Mutating a minibinder against an Escherichia coli T3SS component

The target is a type III secretion system (T3SS) component from Escherichia coli.

Target sequence: MSQTKNRELLDKKIRSEIEVIKKIIAEFDVVKENVNALSEKAKTDPQAAEKLNKLIEGYTYGEERKLYDSALSKIEKTNRDNESSKI

Starting binder: SIKAELLEIALELIEQLIELIEQIQDAMDVGKIPKASPLIKFLKRLLREVKKDIRIVAASVGDDDDDDDDDSSRLKSKKKRLARVDKKIDKI

Computed backbone of the complex, before any changes:
Amino acid sequence: MSQTKNRELLDKKIRSEIEVIKKIIAEFDVVKENVNALSEKAKTDPQAAEKLNKLIEGYTYGEERKLYDSALSKIEKTNRDNESSKI
Amino acid sequence: SIKAELLEIALELIEQLIELIEQIQDAMDVGKIPKASPLIKFLKRLLREVKKDIRIVAASVGDDDDDDDDDSSRLKSKKKRLARVDKKIDKI
């Protein structure tokens, strides 16, 4: 293989990793917005405080927990791949 | 370079994770839920894995091309930012 082709393959791999991380950032932006909005309301509204507790419980034990489990798995795979390829 | 771009986006994720942890801690305070939530523990684990990825990438940027001081300056700036991030991680 030529050096140019090897460089292109490495660049593709790194760009793929960038896209994975951008997606994770976008997903956690949504979590941050939801938590922040309810947390502000909960300071003065007991009904919002109850919704906030349920939201946190969903992220901890509910279907929403899959969000961060998926993110962790993707990053762990990236680390294994980088160690193998000596990136 | 593309490696510098990866390093930048990974640092952005770490900073976002720290902010998210702090916001969840604040939200748990408002809702009077214990701060030792399993969610905080999992987010800290994710943060540690991203930090490992950054260290691997930072090492490889130093090896690519030494004929231009611009890359050295950008790497120094990102290492300083990582040190500030490490201090924040210790506090959460």

All structures and binding changes here are computed from predicted interfaces, not measured.

1. The first mutation, Glu49Arg, replaces a binder helix 2 residue that touches target Leu72, hydrogen-bonds to Asn79 and lies near the like-charged Glu76. The predicted effect is strongly negative, so the starting design remains the incumbent. Arginine forms a salt bridge with Glu76, but the Asn79 bonds vanish and the binder shifts, which probably outweighs the better charge match.

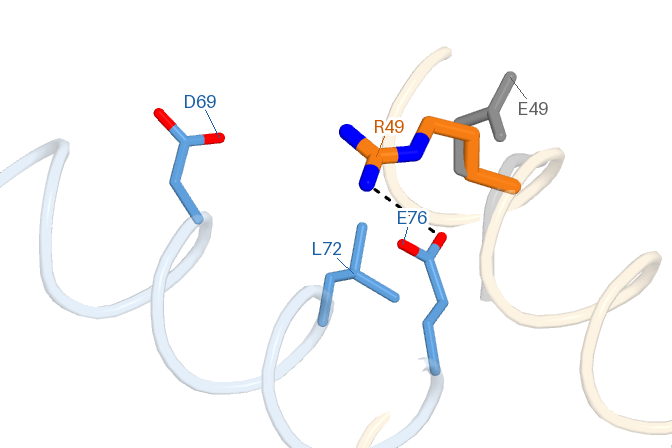
Glu49Arg (old side chain gray, new orange) with target Asp69, Leu72 and Glu76 in blue, the old binder overlaid on the new pose. Only one of the repeated predictions is pictured each time, with dashes for its possible hydrogen bonds; the description keeps to bonds found in a majority of the models.

2. Leu20Trp/Leu39Val/Phe42Met alters both helices. Binder Leu20 touches target Val31 and Lys32; Leu39 meets target Tyr59, Thr60 and Tyr68; Phe42 meets target Arg65 and Tyr68. The set is expected to reduce affinity sharply and is dropped. Tryptophan reaches target Val35 and Tyr59, valine meets Ile56, and methionine meets Thr60 and Tyr61. Lost packing on Tyr68 may matter, but no mutation can be blamed alone.

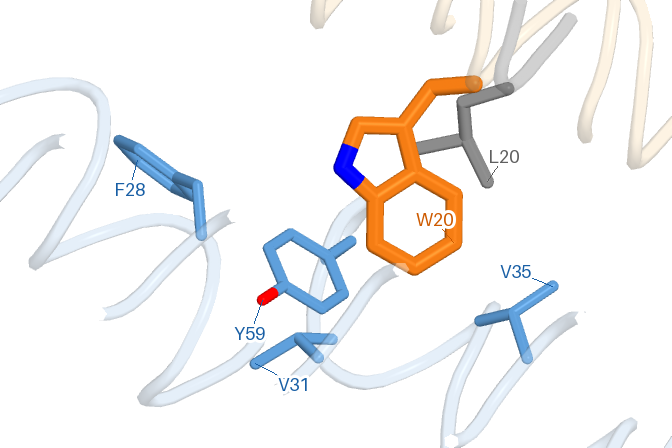
Leu20Trp with target Phe28, Val31, Val35 and Tyr59, the old binder overlaid on the new pose.

3. Leu13Phe enlarges a helix 1 residue lying against target Ile21, Ile24 and Ile25. It is predicted to boost binding and becomes the incumbent. The ring keeps those neighbors and adds target Phe28 and Ile75, apparently filling a hydrophobic space that leucine cannot span.

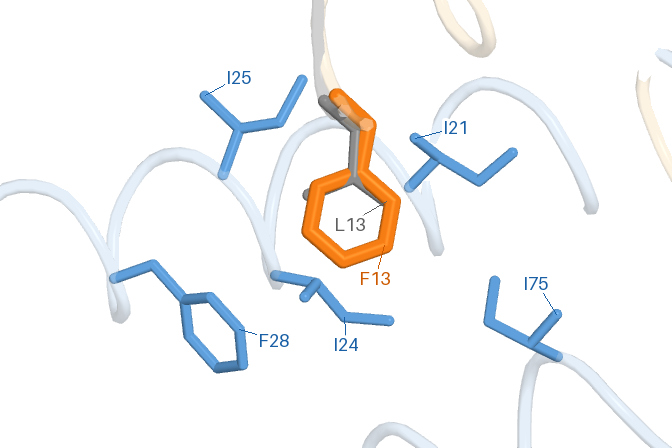
Leu13Phe among target Ile21, Ile24, Ile25, Phe28 and Ile75.

4. Lys32Leu/Lys35Gly/Asp53Met replaces two loop lysines lacking stable contacts and a helix 2 aspartate hydrogen-bonded to target Asn79 and Asn82. The predicted effect is positive, and all three mutations carry forward. Leucine touches target Ala42 and makes a backbone hydrogen bond to Asn53, methionine meets target Ile21 and Ile75, and glycine stays unengaged. Added hydrophobic burial is a plausible cause, though the contributions cannot be separated.

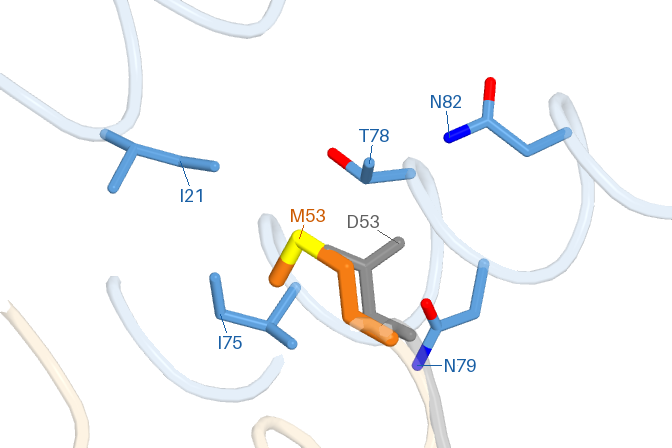
Asp53Met with target Ile21, Ile75, Thr78, Asn79 and Asn82.

5. Leu17Gln/Leu20Val/Leu39Asp changes two helix 1 leucines on target Phe28 and a helix 2 leucine on target Ile56, Tyr59 and Thr60. The variant is far inferior by the score and is discarded. In a shifted pose, glutamine hydrogen-bonds to target Tyr59, valine loses Phe28 and Val31, and aspartate makes little contact. Smaller or more polar side chains probably cover this hydrophobic surface poorly.

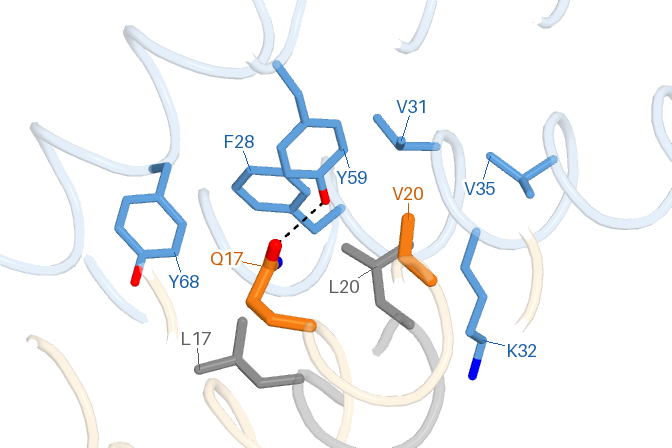
Leu20Val and Leu17Gln with target Phe28, Val31, Lys32, Val35, Tyr59 and Tyr68.

6. Glu5Arg/Ile9Val/Ala27Thr runs along helix 1. The glutamate pairs with target Arg15, the isoleucine touches target Ile21, Lys22 and Ile25, and the alanine grazes target Ser39. The predicted effect is neutral, so the incumbent stays. Threonine hydrogen-bonds to Ser39 and valine trades Ile25 for target Ile18, while arginine loses the salt bridge and approaches the positive Lys22. Gains and losses may cancel.

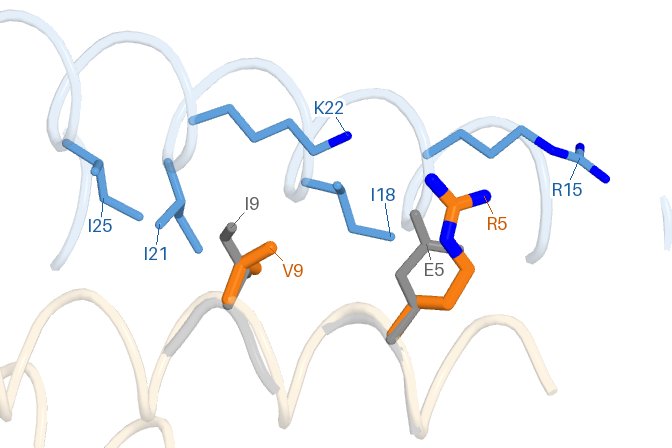
Ile9Val and Glu5Arg with target Arg15, Ile18, Ile21, Lys22 and Ile25.

7. Leu6Met changes a helix 1 residue resting on target Ile14 and Ile18. Expected affinity hardly moves, and the mutation is not kept. Methionine retains both contacts and adds target Glu17, suggesting that either hydrophobic side chain serves here.

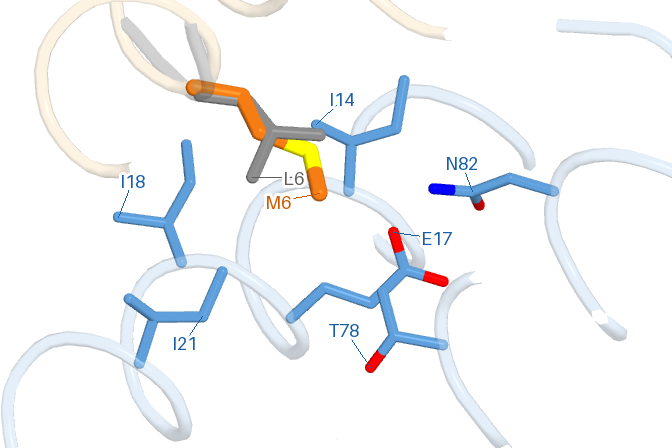
Leu6Met with nearby target residues, including Ile14, Glu17 and Ile18.

8. Phe42Glu replaces the helix 2 ring lying against target Thr60, Arg65 and Tyr68. It is predicted to diminish binding, and the incumbent stands. Glutamate forms a salt bridge with Arg65, but contact with Tyr68 disappears and the binder moves. As in step 1, a new charge pair seems not to repay what it displaces.

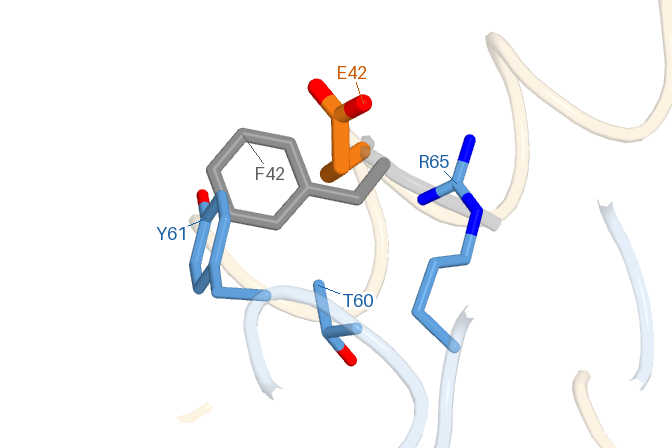
Phe42Glu with target Thr60, Tyr61 and Arg65, the old binder overlaid on the new pose.

9. Glu12Phe/Pro38Tyr/Leu39Tyr introduces three rings. The glutamate touches target Ile25, the proline skims target Thr60 and Tyr61, and the leucine covers target Ile56, Tyr59 and Thr60. By the score, the variant is about level with the incumbent, which stays. Each ring has the same partners as its predecessor, so the extra bulk probably buries little more surface.

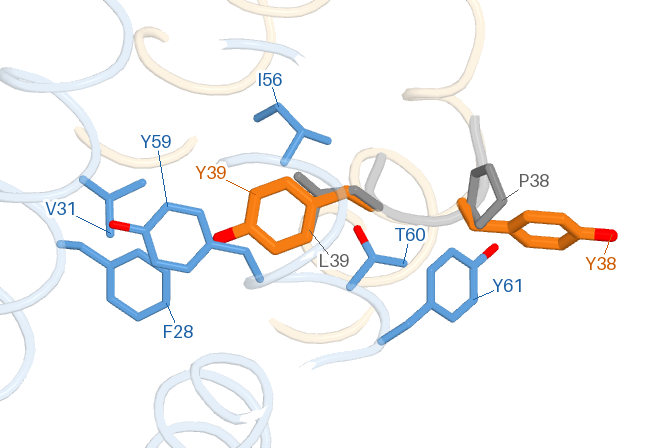
Leu39Tyr and Pro38Tyr with target Phe28, Val31, Ile56, Tyr59, Thr60 and Tyr61.

10. Leu32Phe revisits the binder loop residue that contacts target Ala42 and Asn53. Predicted binding is essentially unchanged, so leucine remains. The ring preserves those contacts and adds target Ser39 and Lys43, polar neighbors that may offer it little hydrophobic reward.

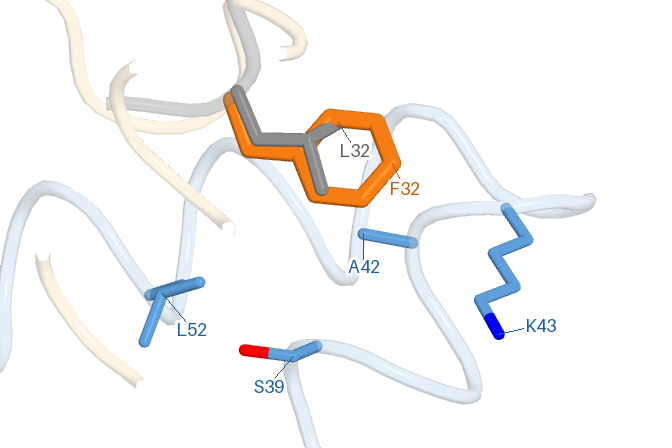
Leu32Phe with target Ser39, Ala42, Lys43 and Leu52.

11. In Ile24Val/Ile33Ser/Leu39Tyr, the first isoleucine grazes target Val35, the second, in the loop, touches target Leu52, Asn53 and Ile56, and the leucine sits as in step 9. The predicted effect is negligible, and none is retained. Valine stays peripheral and tyrosine keeps leucine's partners. Serine loses Ile56 but hydrogen-bonds to Asn53, perhaps offsetting the bond that binder Leu32 loses there.

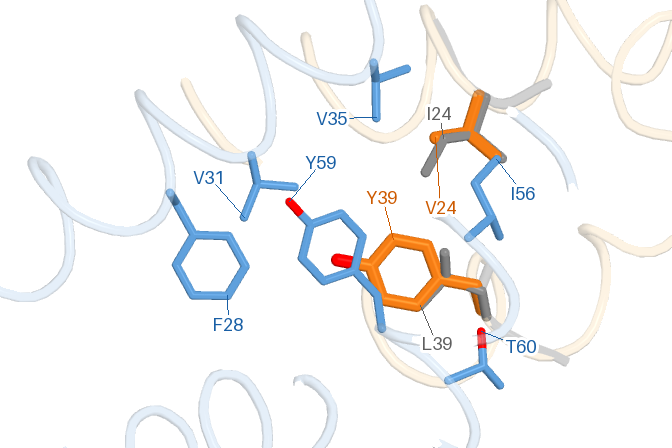
Leu39Tyr and Ile24Val with target Phe28, Val31, Val35, Ile56, Tyr59 and Thr60.

12. Leu6Phe places a ring at the binder position facing target Ile14 and Ile18. It is expected to leave affinity about the same and is set aside. Phenylalanine also reaches target Ile21, and the contacts do not explain why this brings no gain.

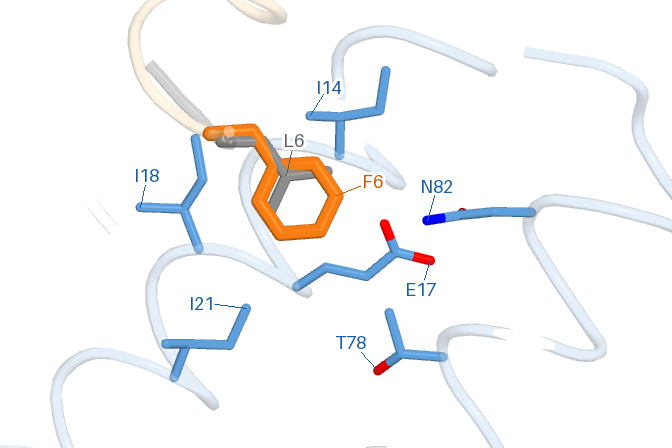
Leu6Phe with nearby target residues, including Ile14, Ile18 and Ile21.

13. Glu19Asp shortens the helix 1 side chain that forms a salt bridge with target Lys32. Predicted binding holds steady, as does the incumbent. Aspartate makes the same bridge, presumably because the flexible lysine accommodates either length.

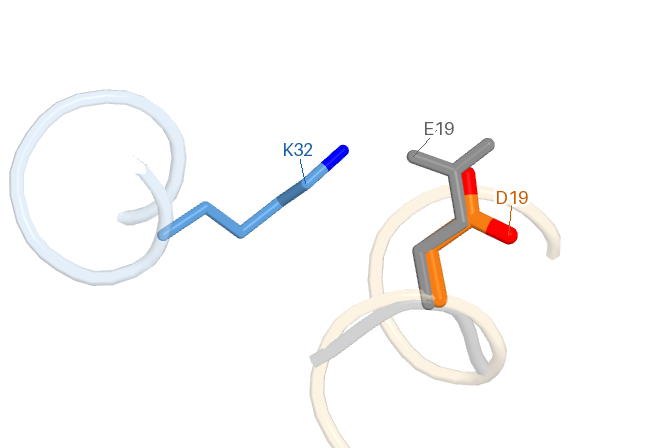
Glu19Asp beside target Lys32.

14. Ile2Leu/Glu19Lys/Leu20Ile reverses that glutamate's charge and swaps two hydrophobic residues. Binder Ile2 touches target Ile14, Arg15 and Ile18, while Leu20 touches target Phe28, Val31 and Lys32. The predicted effect is neutral, and the set is not adopted. The new leucine trades Ile18 for target Asp11, isoleucine preserves its position's contacts, and lysine finds no lasting partner. The salt bridge appears dispensable.

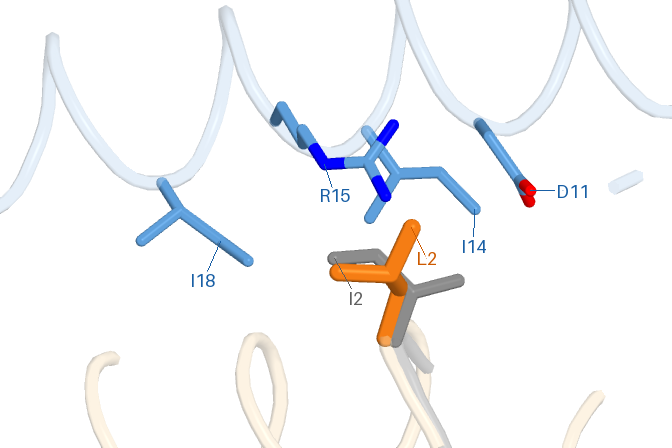
Ile2Leu with target Asp11, Ile14, Arg15 and Ile18.

15. Pro34Asp alters a loop residue that only brushes target Asn53. Expected affinity is similar, so proline stays. A backbone hydrogen bond to Asn53 appears while binder Ile33 loses its contact there, possibly an even exchange.

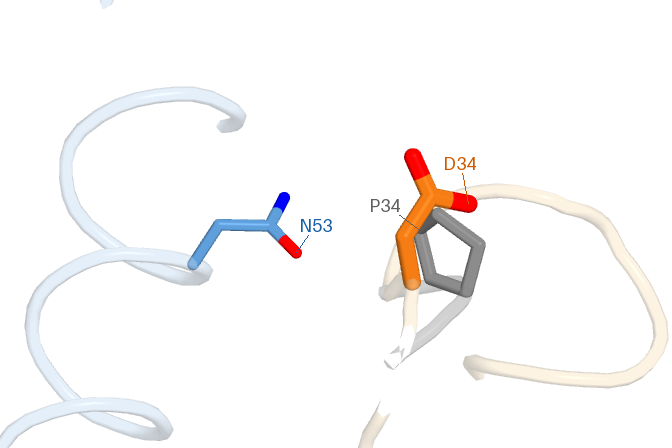
Pro34Asp beside target Asn53.

16. Glu19Ala removes the binder charge paired with target Lys32. The variant roughly ties by the score and is not kept. Alanine scarcely reaches the lysine, supporting the inference that this bridge adds little, as is common when water competes for charged groups.

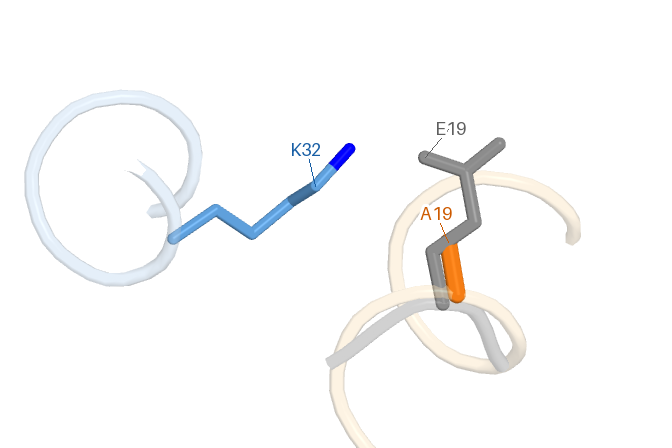
Glu19Ala beside target Lys32.

17. Phe13Ala removes the ring contacting target Ile24, Ile25, Phe28 and Ile75. It is predicted to diminish binding greatly, so phenylalanine stays. Alanine only grazes target Ile21 and Ile25, and the binder repositions. Together with step 3, this suggests that hydrophobic bulk here anchors the interface.

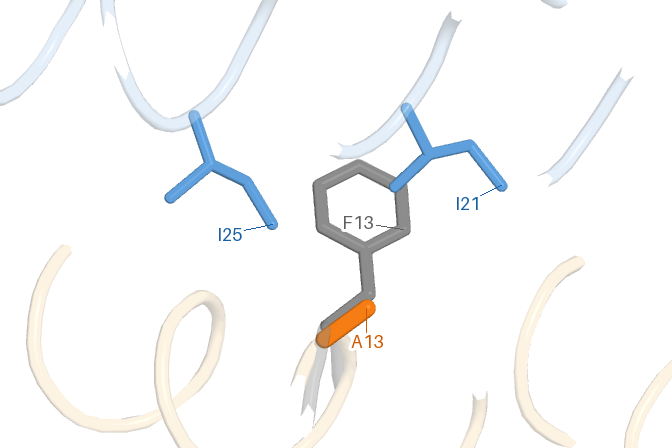
Phe13Ala with target Ile21 and Ile25, the old binder overlaid on the new pose.

The best design is the incumbent from step 4, carrying Leu13Phe/Lys32Leu/Lys35Gly/Asp53Met. It is far superior to the start by the score, and its interface is predicted with confidence.

Final binder: SIKAELLEIALEFIEQLIELIEQIQDAMDVGLIPGASPLIKFLKRLLREVKKMIRIVAASVGDDDDDDDDDSSRLKSKKKRLARVDKKIDKI

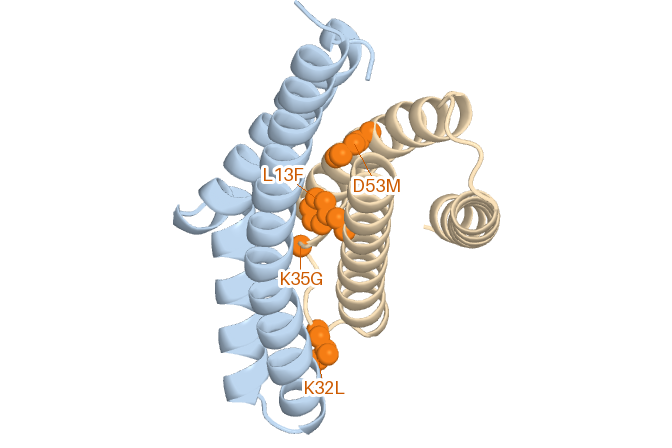
The final complex, with the target pale blue, the binder pale orange and side chains that differ from the start as orange spheres.

The predictions favor hydrophobic coverage of target Ile21, Ile24, Ile25, Phe28 and Ile75. Binder position 13 is the clearest case, with phenylalanine ahead of leucine and far ahead of alanine. Binder Leu32, Gly35 and Met53 are favored as a group. So is keeping binder Phe42 against target Tyr68 and binder Glu49 bonded to target Asn79. Positions 17, 20 and 39 appear to need well-fitting hydrophobic side chains, though they change only in combinations: leucine suits all three, with isoleucine tolerated at 20 and tyrosine at 39.

Extra bulk at binder positions 6 and 32 brings no predicted gain, and position 19 needs no charge. The predictions argue against shrinking the anchor at 13, making the hydrophobic face more polar, or trading the contacts at 42 and 49 for salt bridges.